# Minibinder edits against an eL8/eL30/eS12/Gadd45 domain protein

The target is a ribosomal protein eL8/eL30/eS12/Gadd45 domain-containing protein.

Target sequence: MTKDKVLRLIGLAMKAGKVVSGEFSVEKCIKSGKAKLVIVAADASENTKKKFEDKCKFYNVPILIYSTKEDLGIALGKGLRSSMTLTEDGFKNAILKITEE

Starting binder: SDAEAEDAGLPPREKVRRKLERLRAMRRAAEDLLEDLSDDERRMLIRLMENLFRSVRAEKRRVRAQ

The predicted pose of the binder on its target:
């Protein structure tokens, strides 16, 4: 079990049904207004990071560059994941509180 | 959500099983985080678990109707 509280909260959000993962699904979620916090792996491609940074800026969605594709995948119980979003404000608030110190 | 996508098209009995597994996993993960959770985080998780439990009850009614 990881000691990273952000990754543990992501796993909990997944179990609660409050996660969307995968580039296409996350883009759709951002455009529909359901994305509350987008997280992109630090080792995602520069094209992927730029795409999501631009989309989140346009749609006014908070975004974090955090962790790795491997660790995000493990937290979600899936294979490698370059991108995901929380769909619940409570998880957004909890995670941002940690990362903003 | 990813959970909804994973369950799409499953029969009610299988949906019940998966929802119960998620509920147990949620409770275990919350217990492991207990000392690290704020009061607001705890209240959010209680609400989300109640919603999932309500969903389990609804799906059990569908199973019994078969």
């Amino acid at each position: 079990m990881t000691k990273d509280k952000v990754l543990r909260l992501i796993g909990l959000a997944m179990k609660a049904g409050k996660v969307v993962s995968g580039e296409f699904s996350v883009e759709k979620c951002i455009k529909s207004g359901k994305a509350k916090l987008v997280i992109v792996a630090a080792d995602a491609s520069e094209n992927t990071k730029k795409k999501f940074e631009d989309k989140c800026k346009f749609y006014n969605v908070p975004i974090l560059i955090y962790s790795t594709k491997e660790d995000l995948g493990i937290a979600l119980g899936k294979g490698l994941r370059s991108s995901m979003t929380l769909t619940e404000d409570g998880f957004k608030n909890a995670i941002l509180k940690i990362t903003e110190e | 959500s990813d959970a909804e996508a994973e369950d799409a098209g499953l029969p009610p009995r299988e949906k019940v099983r998966r929802k119960l597994e998620r509920l147990r996993a949620m409770r275990r993960a919350a217990e492991d985080l207990l000392e690290d959770l704020s009061d607001d985080e705890r209240r959010m998780l209680i609400r989300l678990m109640e919603n999932l439990f309500r969903s389990v009850r609804a799906e059990k009614r569908r199973v019994r109707a078969q």

All structures and outcomes here are computed, and none has been checked by experiment.

## Helix 2 and the N-terminus

Trial 1 combines R22→E and M26→Y in the binder's helix 2, where R22 grazes target K15 and M26 lies against target L12, K15 and A16. Predicted affinity is far lower than for the starting design, our first parent. The variant cannot be placed reliably on the target. A rigid aromatic ring may not fit where flexible methionine does, though the charge reversal could also be responsible.

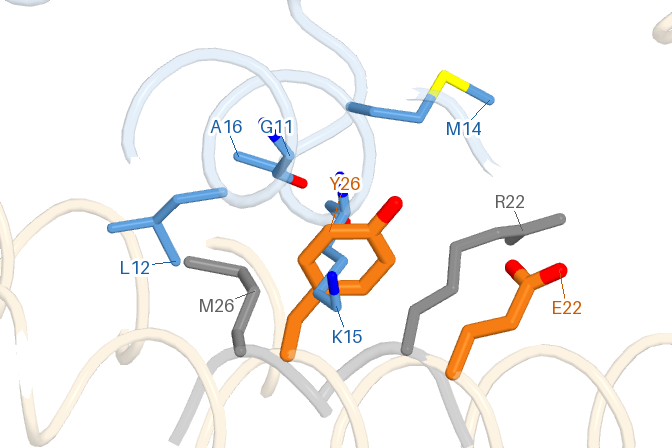
M26→Y and R22→E, overlaid on the parent's pose near target L12, K15 and A16, with old side chains gray, new ones orange and target residues blue. Only one of the repeated predictions is pictured each time, with dashes for its possible hydrogen bonds; some don't hold up in repeat predictions, and the text doesn't count them.

Trial 2 makes D2→N in helix 1. The aspartate touches target M14 and V20, hydrogen-bonds to target V19 and S21, and forms a salt bridge with target K78. The variant is expected to be a weaker binder. N2 still reaches V19 and V20, but the S21 bonds and the bridge are gone, as is binder E6's bridge to K78. Since the two side chains have nearly the same shape, the negative charge is probably what matters.

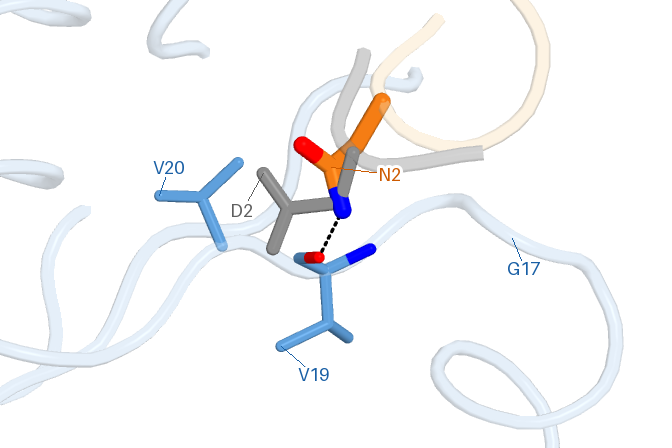
D2→N beside target G17, V19 and V20.

## Helix 3 and its neighbours

Trial 3 tests R54→E, at a helix 3 position with no lasting hold on the target. Predicted affinity is essentially unchanged, and the parent stays. E54 makes no persistent contact either, which is presumably why the charge reversal is tolerated.

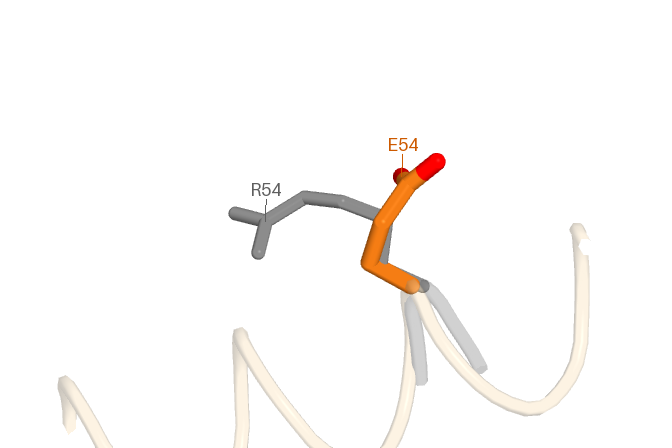
R54→E, with no target residue close enough to draw.

Trial 4 pairs A3→L with M44→I. Binder A3 brushes target M14 and G17, while M44 rests on target G90 and F91. The modelled interface deteriorates sharply. L3 now presses against target M14, K15 and G17, but I44 reaches only G90, and binder L45 also loses F91. Either crowding near the N-terminus or poorer coverage of that aromatic ring could explain the result.

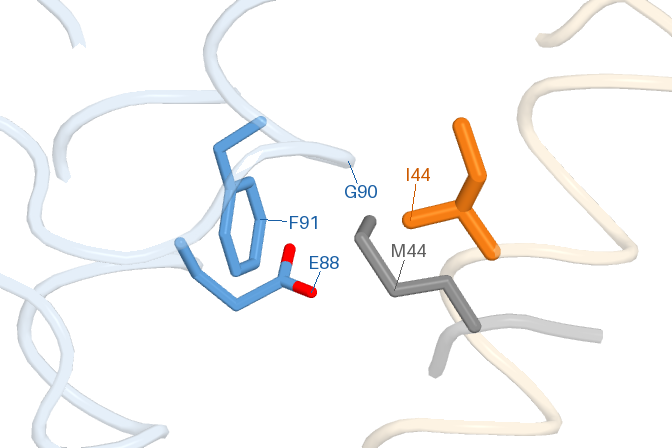
M44→I near target E88, G90 and F91.

Trial 5 brings together A29→I and M44→Q. A29, in helix 2, only skims target L12 and K15, and M44 covers target G90 and F91. This pair outperforms the parent in silico and replaces it. I29 settles against L12 and K15, binder A30 and L33 gain target L12 and L9 respectively, and Q44 moves to target N93. Fuller hydrophobic packing along helix 2 is a plausible cause, though this trial alone cannot separate the edits.

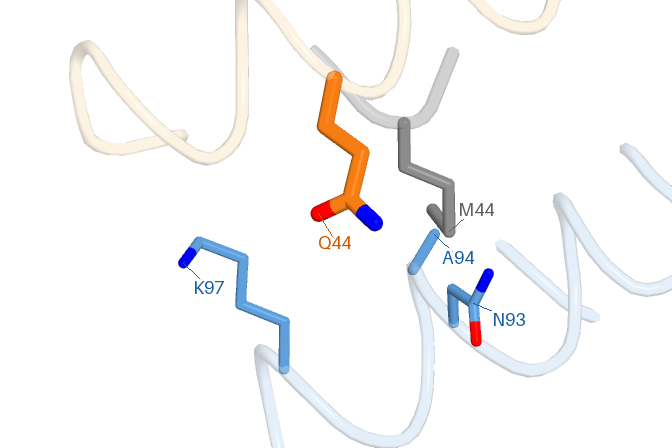
M44→Q near target N93, A94 and K97.

Trial 6 reverses one of them with Q44→M, removing the glutamine that touches target N93. Predicted affinity is higher again, giving a new parent. M44 returns to target G90 and F91, and binder E6 regains its bridge to target K78. A nonpolar side chain seems to suit this patch better. Only A29→I now separates the parent from the start, so that edit is favorable by itself in this background.

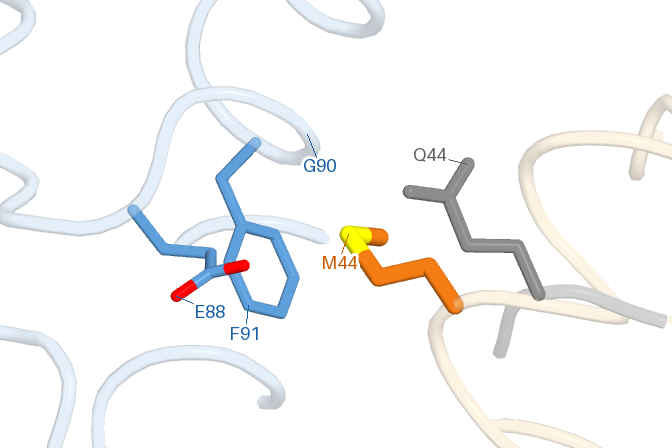
Q44→M beside target E88, G90 and F91.

## Charged positions and the loops

Trial 7 makes E35→R in helix 2, where the glutamate has no regular partner on the target. The edit is computed to be unfavorable. R35 finds no partner either, and binder E41 loses a salt bridge to target K97. Added positive charge may be unwelcome near this lysine-rich surface, but the contacts offer no firm explanation.

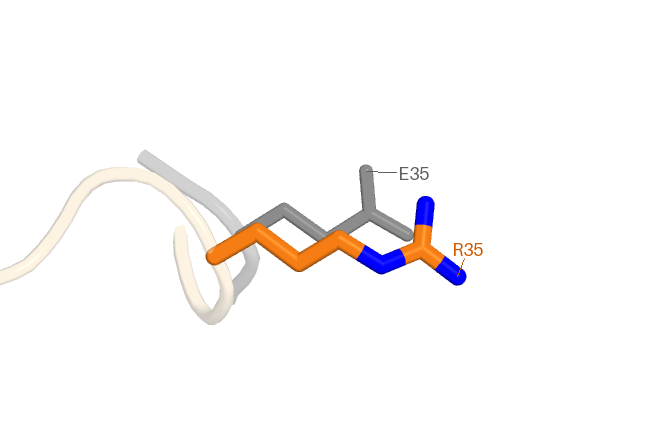
E35→R, with no target residue in drawing range.

Trial 8 combines S38→R, in the loop before helix 3, with E41→F. S38 lightly touches target K97, and E41 bridges target K5 and K97 while contacting target A94. The result is expected to be a much weaker binder. R38 pairs with target E101 and F41 leans on target K97 and I98, but the E41 bridges vanish and binder M44 leaves target G90 and F91. The new contacts apparently cannot make up for losing an acid between lysines and displacing the methionine.

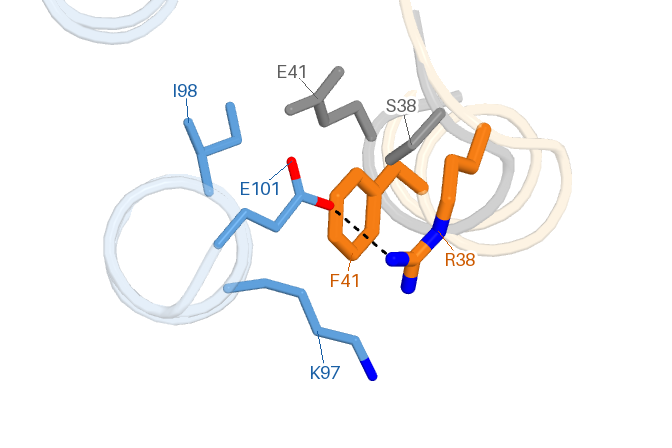
E41→F and S38→R near target K97, I98 and E101.

Trial 9 tries R17→E, at a helix 2 position that does not engage the target. Predicted affinity holds level, so the edit is not kept. E17 also stays clear of the target. Binder E41's bridge to target K97 drops out here too, suggesting that this particular bridge is dispensable.

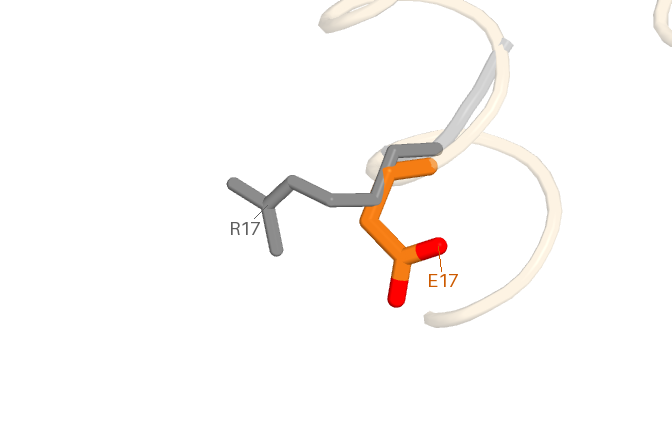
R17→E, with no target residue near enough to show.

Trial 10 introduces P11→S in the loop between helices 1 and 2, where the proline has no stable target contact. The variant performs on a par with the parent in silico and is set aside. Serine adds no contact, and the loop seems not to need proline's rigidity.

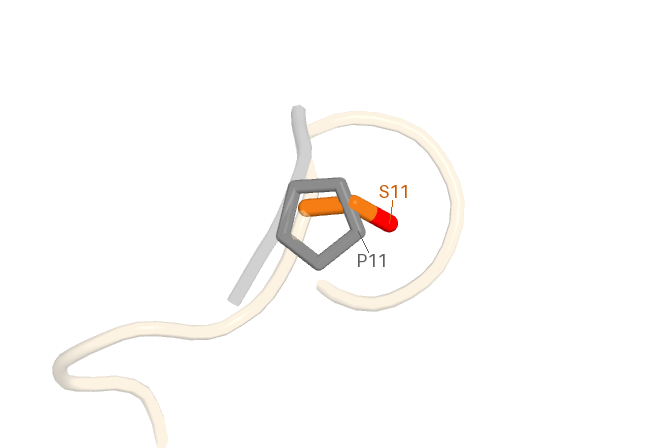
P11→S, with no target residue close enough to appear.

## The surface from target R8 to G17

Trial 11 joins S1→D to I29→V. Binder S1 sits against target G17, and I29 against target L12. Predicted affinity falls steeply, and no dependable binding arrangement emerges. Valine shortens a hydrophobic contact and aspartate puts another charge beside binder D2, but without a pose neither can be singled out.

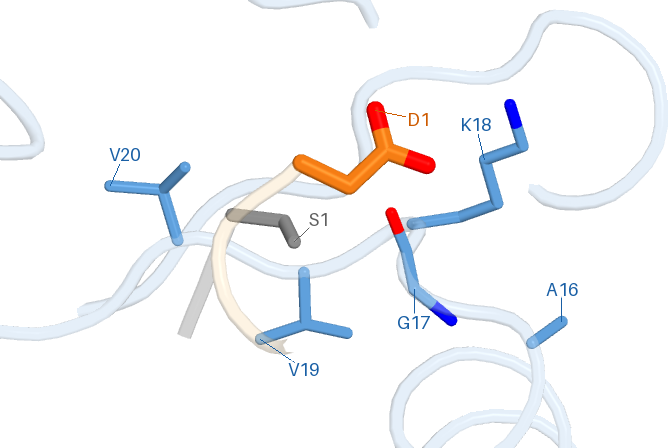
S1→D, overlaid on the parent's pose near target G17, K18 and V19.

Trial 12 makes I29→L and L33→H, replacing the helix 2 residues that touch target L12 and R8 respectively. The variant underperforms badly in silico. L29 keeps L12, H33 hydrogen-bonds to R8, and both reach target M1, while binder D36 loses target K5. A polar ring may be a poor substitute for leucine here, or the reshaped side chain at 29 may shift the helix.

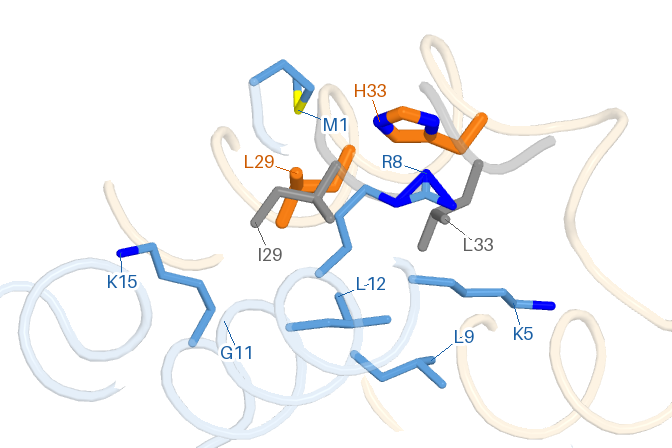
L33→H and I29→L near target M1, R8 and L12.

Trial 13 pairs D32→W with L45→V. D32 has a backbone hydrogen bond with target R8, and L45, in helix 3, contacts target L12 and F91. The modelled interface is about as good as before, and the parent stands. W32 lies against target M1 and R8, whereas V45 only just reaches L12. A gain may be offsetting a loss, or both edits may matter little.

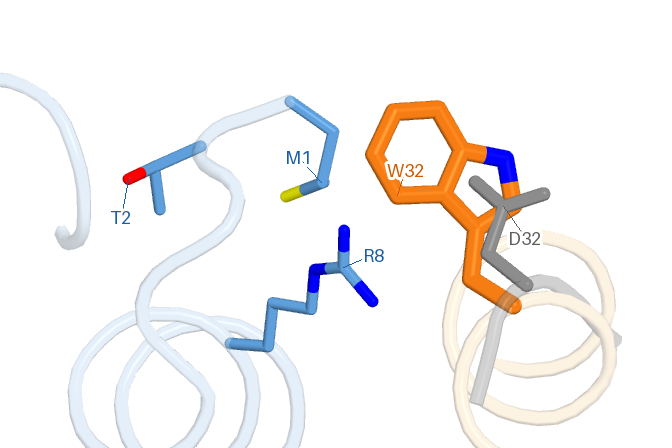
D32→W beside target M1, T2 and R8.

Trial 14 combines A3→L with R47→W. A3 is in glancing contact with target M14 and G17, and R47 forms a salt bridge with target E88. The pair is computed to be strongly unfavorable. L3 again meets target M14, K15 and G17, and W47 touches E88 without the charge pairing. Both variants containing L3 fare badly, which casts suspicion on bulk there, although it is never tested alone.

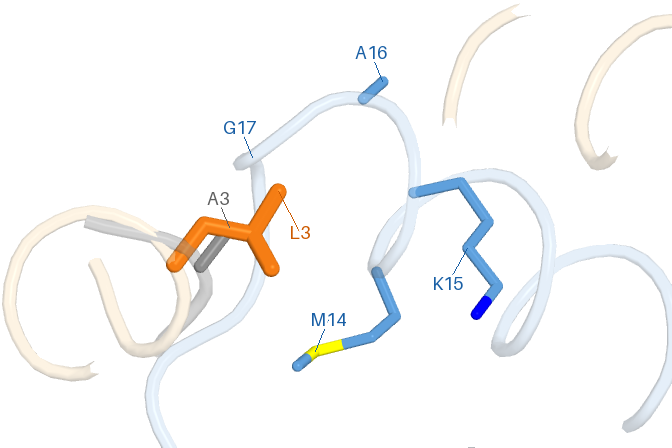
A3→L near target M14, K15, A16 and G17.

Trial 15 makes R17→E and I29→A. Binder R17 is away from the interface, and I29 rests on target L12. The modelled interface improves, and this becomes the parent. E17 remains out of contact, A29 touches target K15, binder R22 and L23 gain target A16, and binder A3 gains target G17. Helix 2 may be seating differently. Yet R17→E alone was neutral and isoleucine earlier outperformed alanine, so the result suggests either interdependent edits or variability in the prediction.

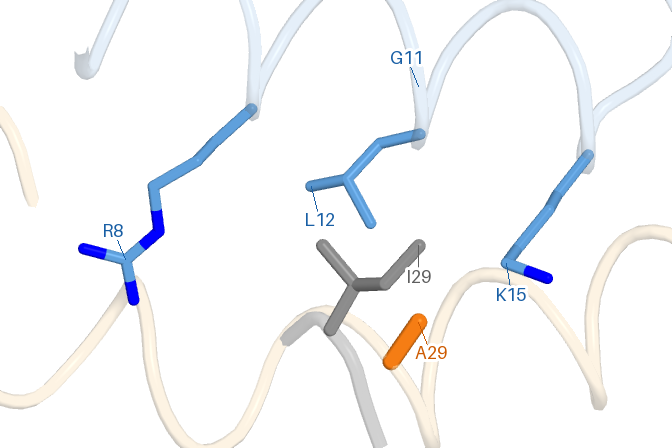
I29→A near target R8, G11, L12 and K15.

## Helices 2 and 3 around target A16, R8 and F91

Trial 16 tests two conservative edits, R22→K and L48→M. R22 contacts target A16, and L48 covers target G90 and F91. Predicted affinity is lower. Both replacements keep those partners, but at the N-terminus binder S1 and A3 lose their hold on target G17, and D2 loses its backbone bond to target V19. Small changes in shape may be tilting the binder enough to loosen that end.

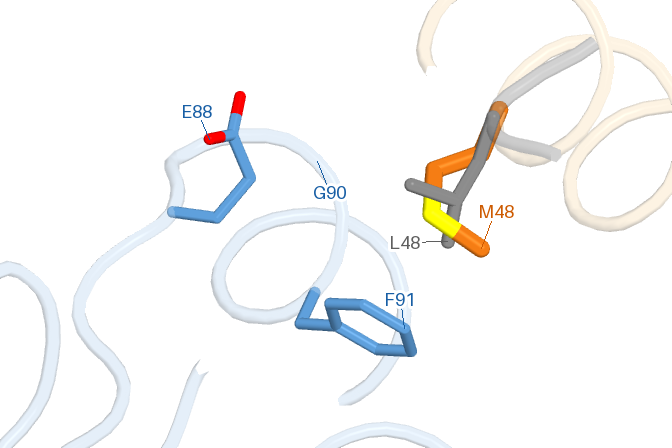
L48→M beside target E88, G90 and F91.

Trial 17 makes D36→M, removing a helix 2 aspartate that forms a salt bridge with target R8. The edit is computed to be neutral and is not carried forward. M36 touches target K3, while binder D32 takes over the bridge to R8. The neighbouring acid probably compensates.

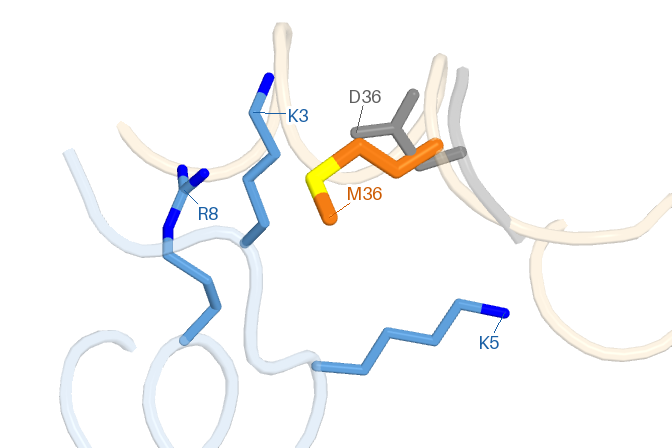
D36→M near target K3, K5 and R8.

Trial 18 combines L45→V and L48→Y in helix 3. L45 contacts target L12, and L48 lies over target G90 and F91. The variant is expected to be a weaker binder. Y48 keeps its partners and hydrogen-bonds to target E88, but V45 merely grazes target L9, F91 and A94, and binder L52 loses E88. Valine was tolerated alongside W32, so tyrosine's bulk is a reasonable suspect, though the edits are not separated.

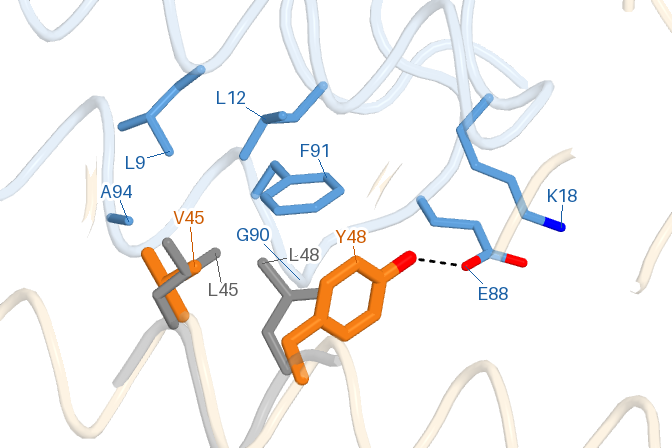
L48→Y and L45→V near target L9, L12, E88 and F91.

## The interface as a whole

The best design comes from trial 15.

Final binder: SDAEAEDAGLPPREKVERKLERLRAMRRAAEDLLEDLSDDERRMLIRLMENLFRSVRAEKRRVRAQ

Its interface is modelled with confidence, and its predicted affinity is far higher than that of the start. Positions 29 and 44 have returned to their original residues, leaving R17→E as the only difference. Binder E17 has no lasting target contact, so the contacts do not explain the gain. Reduced positive charge facing a basic target might help, but the same edit did nothing appreciable in trial 9.

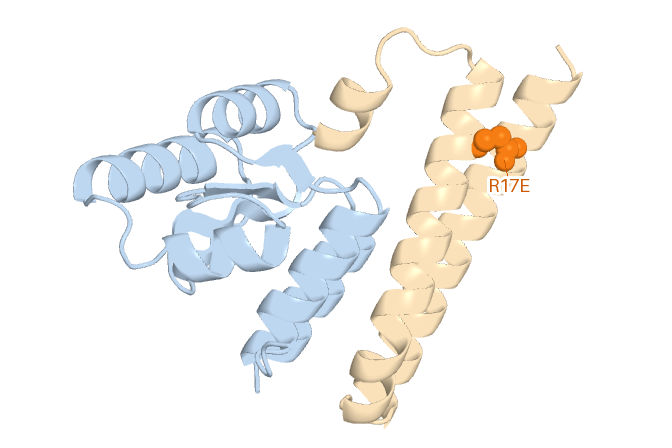
The final complex, with the target pale blue, the binder pale orange and the side chain that differs from the start shown as orange spheres.

The predictions favor a nonpolar face over target L9, L12, A16, G90 and F91, supplied by binder L23, M26, A30, L33, M44, L45, L48 and L52. Methionine is preferred to glutamine at 44, and position 29 accepts alanine or isoleucine depending on context. Around this face they favor acids against the target's basic residues: binder D2 at target K78, E41 at target K5, and D36 or D32 at target R8. D2, which also hydrogen-bonds to target V19 and S21, has the clearest support.

The predictions argue against neutralizing binder D2 or putting arginine at 35. More tentatively, since these edits came in pairs, they disfavor leucine at 3, histidine at 33, and aromatic residues at 26, 41, 47 and 48. Positions 11 and 54 appear tolerant. Extra contacts alone are a poor guide, as several variants gain them and still lose predicted affinity.